# Side-chain recognition between a nanobody and a transposon-transfer assisting protein

The target is a transposon-transfer assisting family protein from Eubacteriales.

Target sequence: MMFTVEEMNLIRAMDHTCRRMAIFDIKTSIPNIEDHELKELCEKALKKISAMTDADFAAIDFAVYEEVEENE

Starting nanobody (VHH), numbered sequentially along the chain: EVQLLESGGGEVQPGGSLRLSCAASGFTFSIFQMHWYRQAPGKQREWVSTITGSGRTSYAESVKGRFTISRDNAKNTLYLQMSSLRAEDTAVYYCARRGLRGDSRLVWGQGTLVTVKP

This is the structural model for those sequences.
Amino acid sequence: MMFTVEEMNLIRAMDHTCRRMAIFDIKTSIPNIEDHELKELCEKALKKISAMTDADFAAIDFAVYEEVEENE
Amino acid sequence: EVQLLESGGGEVQPGGSLRLSCAASGFTFSIFQMHWYRQAPGKQREWVSTITGSGRTSYAESVKGRFTISRDNAKNTLYLQMSSLRAEDTAVYYCARRGLRGDSRLVWGQGTLVTVKP
């Protein structure tokens, strides 16, 4: 299952401790979202997360690379 | 536009307590994990604590048992209650949210200075 860049960034910004927590956070958030584009993004991510196993989700590397910035 | 405004910093003696606040605007606050980071003079910014939209919390080992993160989604406000403060807690404290664009960089507030005087 491939996530788009936007979907990955959304999941990184929410609870992604495990698949079940990601589903719970996204599901409970959707009714509170007024922004149509953000709501659609959440729905797409939720569908993909729901379609995979717990093990598949756990194998995803959500880490953001934060290498030391260029010294002046 | 996303804005994060920290407040509540100040000078405190060792063993003291302080409560930081972060006023958030320009985004749907309730859905995002919110973070506290800090940066001591001459050091890299370090993670302190995270709270999820649903209220689950986590802490850096150095602050567990002393700091409590909380949020009030109705007020779009993030909090950090700091207790048993030590000299090594002296830092600028930043409220942060993971950005949704590009490489998912953190979006930061201005910071609020906490100084623990010996």

All structures and binding effects described here are computed predictions, not measurements.

## The arginines of CDR3 and CDR2

The first candidate carries R98Q in CDR3. The binder's R98 lies against target residues R12, A13 and V64 and forms a salt bridge with E66. The candidate ranks far lower than the starting design, and no reliable binding arrangement is predicted. Glutamine is shorter and neutral, so the loss of reach, charge or both may be responsible.

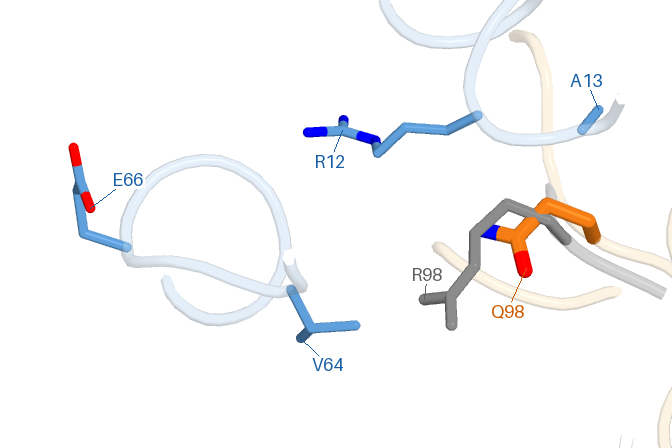
R98Q beside target R12, A13, V64 and E66, with the old side chain gray, the new one orange and target residues blue. Dashes in these pictures mark polar contacts in a single prediction; the text goes by what most predictions agree on, which may be fewer bonds.

In CDR2, R56G replaces an arginine that pairs with the target's D15 and both touches and hydrogen-bonds to T17. This is predicted to be very harmful, leaving the nanobody's placement uncertain. Glycine has no side chain to meet the aspartate and may also loosen the loop.

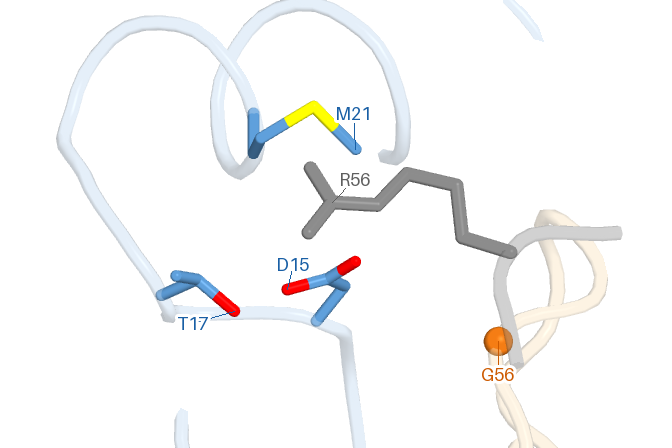
R56G with target D15, T17 and M21.

## CDR3 along the target's N9–A13 helix

S104A alters a serine that rests against the target's N9. The candidate ranks higher and becomes the best design so far. Alanine keeps the same contact, so the contacts alone do not explain the gain. Possibly the serine hydroxyl gives up water on binding without finding a partner in return.

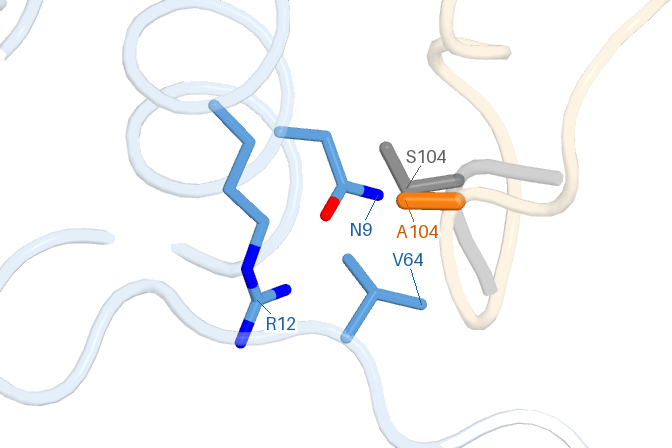
S104A with target N9, R12 and V64.

With A104 in place, R98S shortens the arginine that spans target R12, A13, V64 and E66. The result ranks far lower, and its complex cannot be modelled with confidence. A small hydroxyl side chain probably cannot reach across this patch.

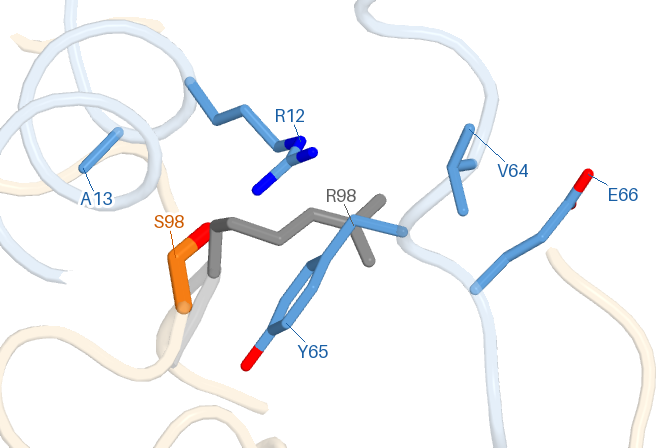
R98S with target R12, A13, V64, Y65 and E66.

R98T puts a branched side chain in place of the same arginine, the partner of target E66. It too is predicted to be very harmful, and gives no dependable complex. Threonine's extra methyl group apparently restores little of what arginine supplies.

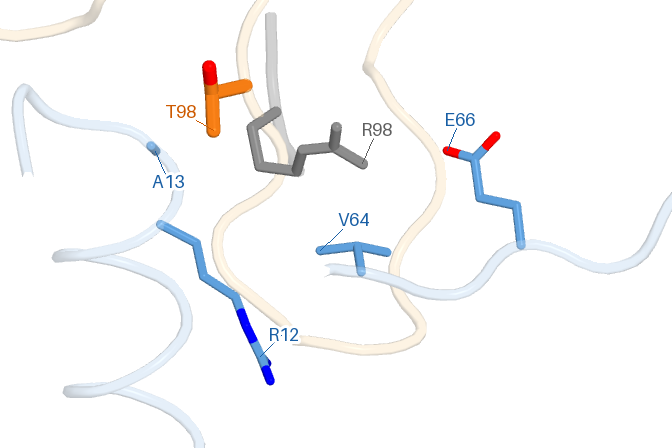
R98T laid onto the earlier design's pose, with target R12, A13, V64 and E66.

L100F changes a residue whose contact in the best design so far is a backbone hydrogen bond to target N9. The ranking stays about level, and leucine is retained. Phenylalanine preserves the bond and leans against target N9, L10, L38 and L41, while the binder's S54 gains contact with target F24. A wider area of contact need not improve predicted binding.

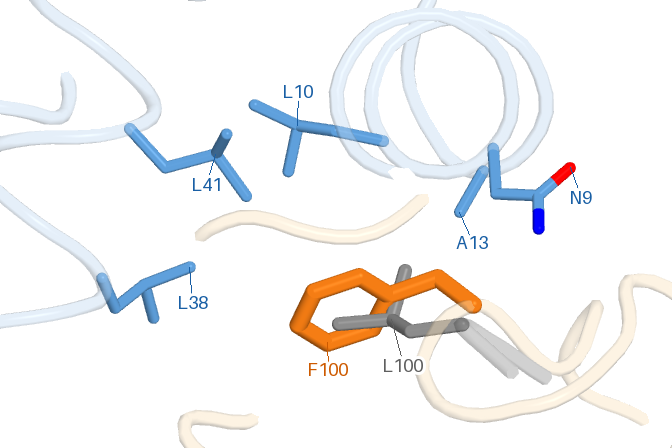
L100F with target N9, L10, A13, L38 and L41.

## CDR1 and the base of CDR3

I31Y+R98Y changes two loops at once. The binder's I31 nestles among target S29, I33 and L38, while R98 covers target R12, A13, V64 and E66. The pair ranks far lower, with no trustworthy placement. Losing arginine could be enough to account for this, so the effect of Y31 is unknown.

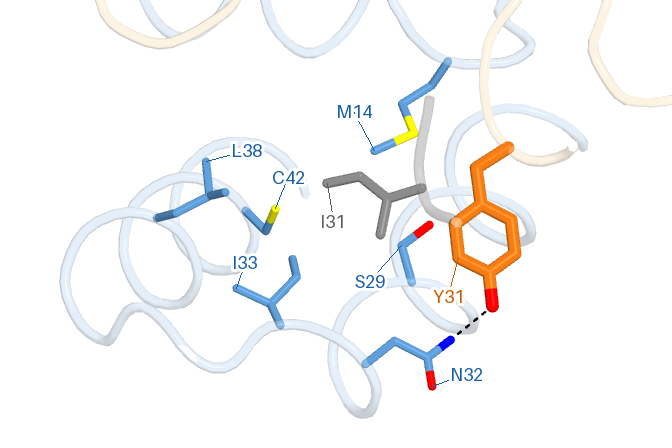
I31Y with target M14, S29, N32, I33, L38 and C42.

I31L+R98K revisits those two patches while conserving hydrophobicity at one and charge at the other. The combination is predicted to be harmful. The nanobody shifts, with L31 touching target M14 and S29. K98 meets target R12 and A13 but forms no salt bridge, and its charge sits near the positive R12. Elsewhere, L100 gains target L10 and R56 loses target M21. Repulsion and a poorer hydrophobic fit are both plausible, but the replacements cannot be judged separately.

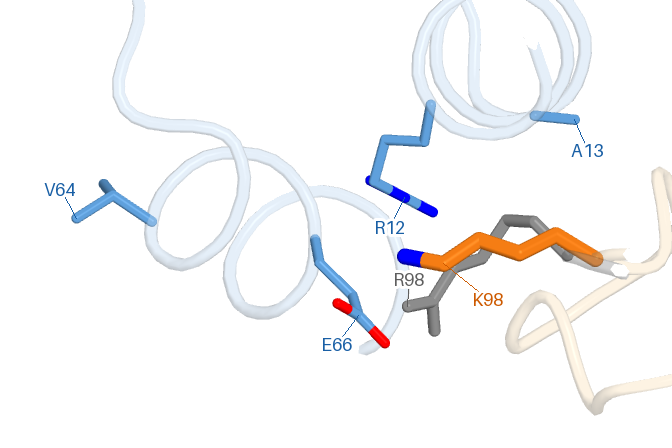
R98K with target R12, A13, V64 and E66.

## The target's loops around D15 and E66

T52H enlarges a CDR2 threonine that sits against target D15. This candidate ranks lower. Histidine still touches D15, but the binder's Q33 no longer does, which suggests that the ring crowds a site the two residues share.

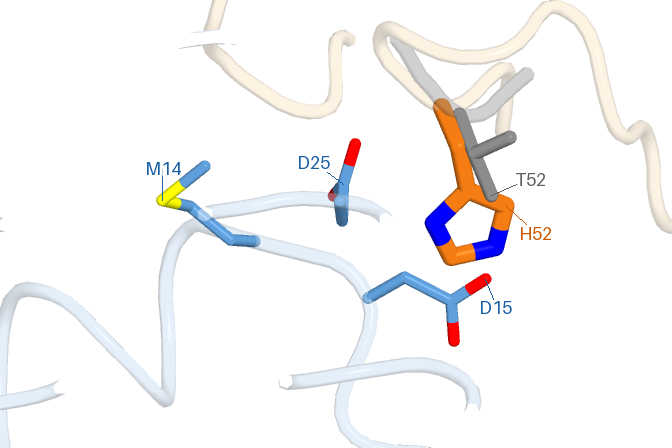
T52H with target M14, D15 and D25.

L106W replaces a CDR3 leucine that only grazes target E66. It is predicted to be harmless, though no better, and is not kept. In a shifted arrangement, W106 hydrogen-bonds to the target backbone at E67 and Q33 to that at R12, while F32 and Y37 reach target L38 and V68, respectively. The R98 salt bridge disappears, as do the contacts of G102 and A104 with target N9. Gains and losses seem to cancel.

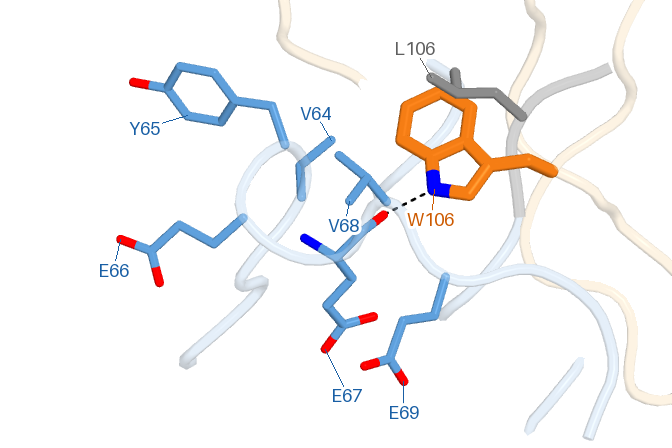
L106W with target V64 through E69.

The next replacement is Q33L in CDR1. Glutamine lies along target A13, M14 and D15, hydrogen-bonds to the M14 backbone, and pairs its own backbone with that of A13. The candidate ranks about the same, so glutamine stays. Leucine keeps the packing and backbone pairing, which may matter more than the lost bond to M14. R98 also loses its salt bridge, hinting that arginine's value goes beyond that charge pair.

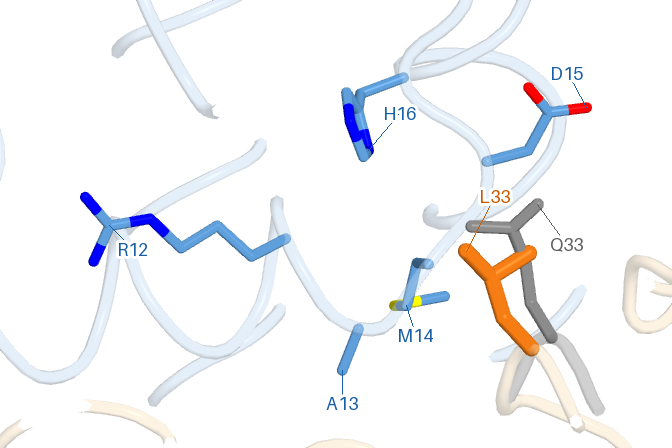
Q33L with target R12 through H16.

## The CDR3 rim and the helix bearing target S29

G99S+D103N alters two peripheral CDR3 residues: G99 brushes target N9, and D103 brushes target V64. Together they are predicted to be helpful, and both join A104 in the best design so far. S99 remains only lightly in touch with N9, and N103 with N9 and V64, but S54 now meets target F24 and L100 meets target L10. The pair may settle the loop or remove an unfavorable charge near an acidic target; neither replacement can be credited alone.

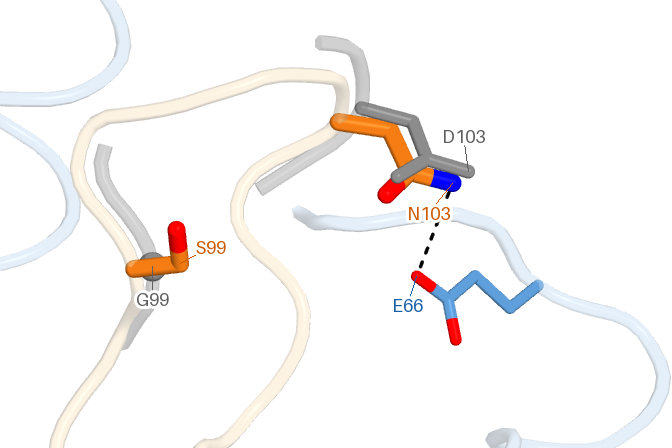
G99S+D103N with target E66.

I31H places a polar ring where isoleucine contacts target S29, I33 and L38. The candidate ranks far lower, and its binding geometry is unresolved. This largely nonpolar patch probably suits an aliphatic side chain better than a flat imidazole that needs hydrogen-bond partners.

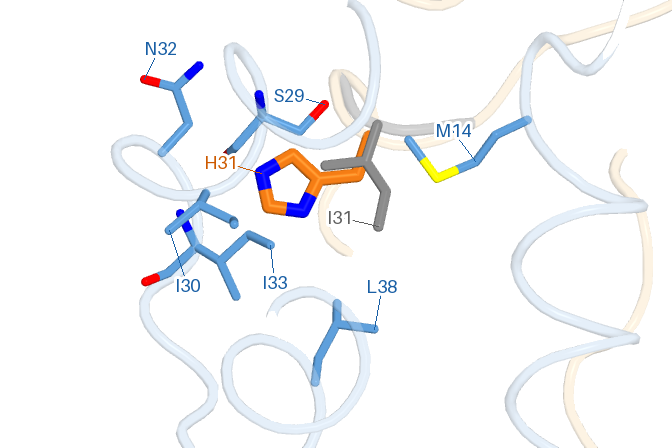
I31H laid onto the earlier design's pose, with target M14, S29, I30, N32, I33 and L38.

S54W exchanges a CDR2 serine that touches target F24 and hydrogen-bonds to D25. It ranks higher and is carried forward. Tryptophan spreads over target M21, F24 and D25 and hydrogen-bonds to D15 instead. Q33 loses contact with D15, and R56 with M21. The indole likely repays these losses by covering hydrophobic surface while still offering a polar group to an aspartate.

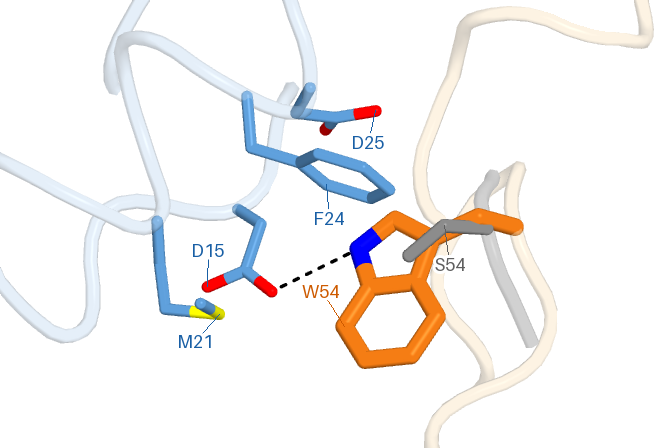
S54W with target D15, M21, F24 and D25.

## The tip of CDR3

G102L adds a side chain to a glycine whose backbone hydrogen-bonds to target N9. The replacement is predicted to be very harmful. Leucine reaches target V5, but the bond to N9 is gone, along with the salt bridge from R98 to target E66. The loop may need glycine's small size or conformational freedom to present its backbone.

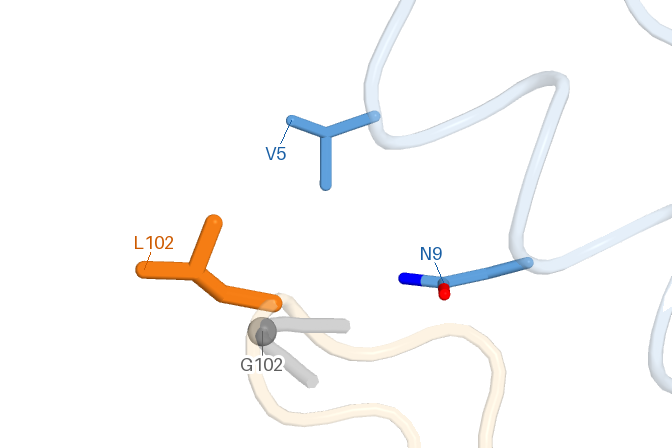
G102L with target V5 and N9.

G102Y puts an aromatic ring on the same backbone partner of target N9. This candidate also ranks far lower. Tyrosine merely skims N9, and A104 loses contact with it. New contacts from R98 and N103 to target R12, and from W108 to target E69, do not compensate. Both bulky replacements forfeit the backbone bond, consistent with a tightly constrained turn.

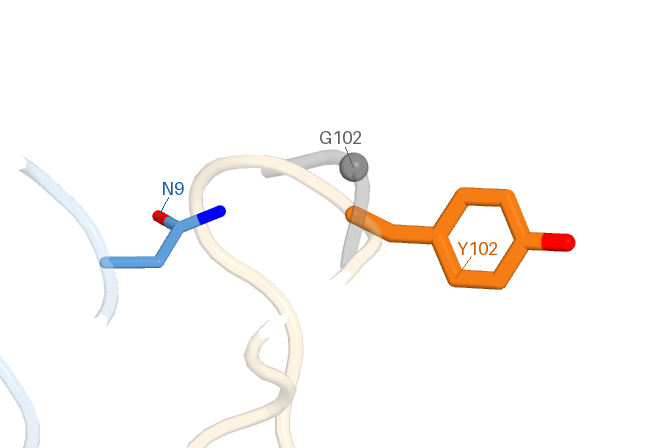
G102Y with target N9.

L100F+N103F replaces a leucine that touches target L10 and bonds through its backbone to N9, and an asparagine in faint contact with target N9 and V64. The pair is predicted to be very harmful, and no credible complex emerges. Since L100F was harmless in an earlier background, suspicion falls on F103 or on the two rings together.

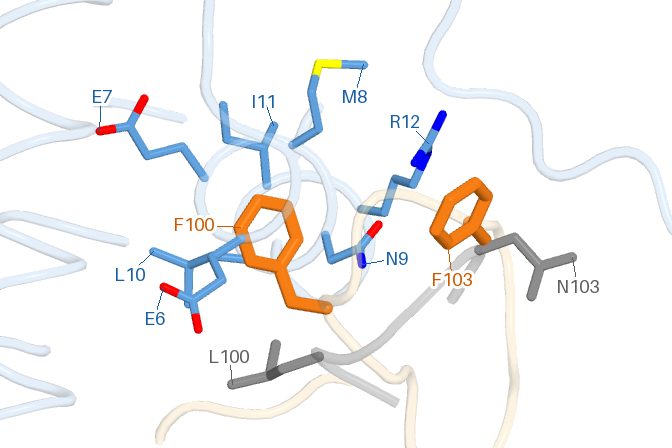
L100F+N103F laid onto the earlier design's pose, with target E6 through R12.

## The interface as a whole

The best design overall is S54W+G99S+D103N+S104A. It ranks far higher than the start, and its interface is predicted with moderate confidence.

Final sequence: EVQLLESGGGEVQPGGSLRLSCAASGFTFSIFQMHWYRQAPGKQREWVSTITGWGRTSYAESVKGRFTISRDNAKNTLYLQMSSLRAEDTAVYYCARRSLRGNARLVWGQGTLVTVKP

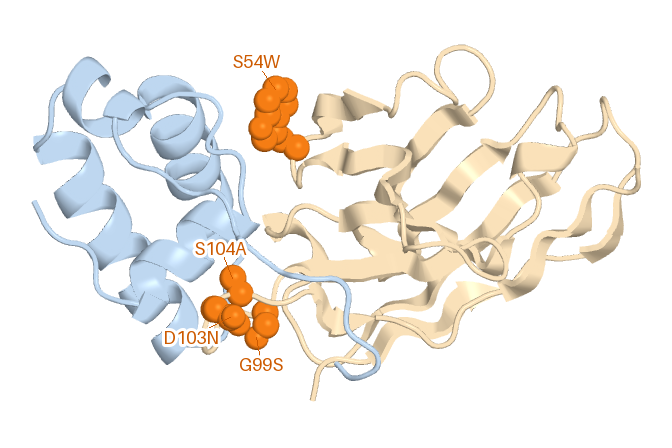
The final complex, with the target pale blue, the binder pale orange and side chains that differ from the start as orange spheres.

The predictions favor a binder with two arginines: R56 facing target D15 and T17, and R98 lying across target A13 and V64 toward E66. They favor isoleucine at 31 against the target's I33 and L38, a compact threonine at 52, and tryptophan at 54 over target M21 and F24. Backbone hydrogen bonds complete the site, from binder position 33 to target A13 and from positions 100 and 102 to target N9. Around N9, the preferred CDR3 has glycine at 102, alanine at 104, and S99 together with N103.

Leucine at 33, phenylalanine at 100 and tryptophan at 106 are each tolerated without predicted gain. The predictions disfavor giving up either arginine, histidine at 31 or 52, bulk at 102, and paired phenylalanines at 100 and 103.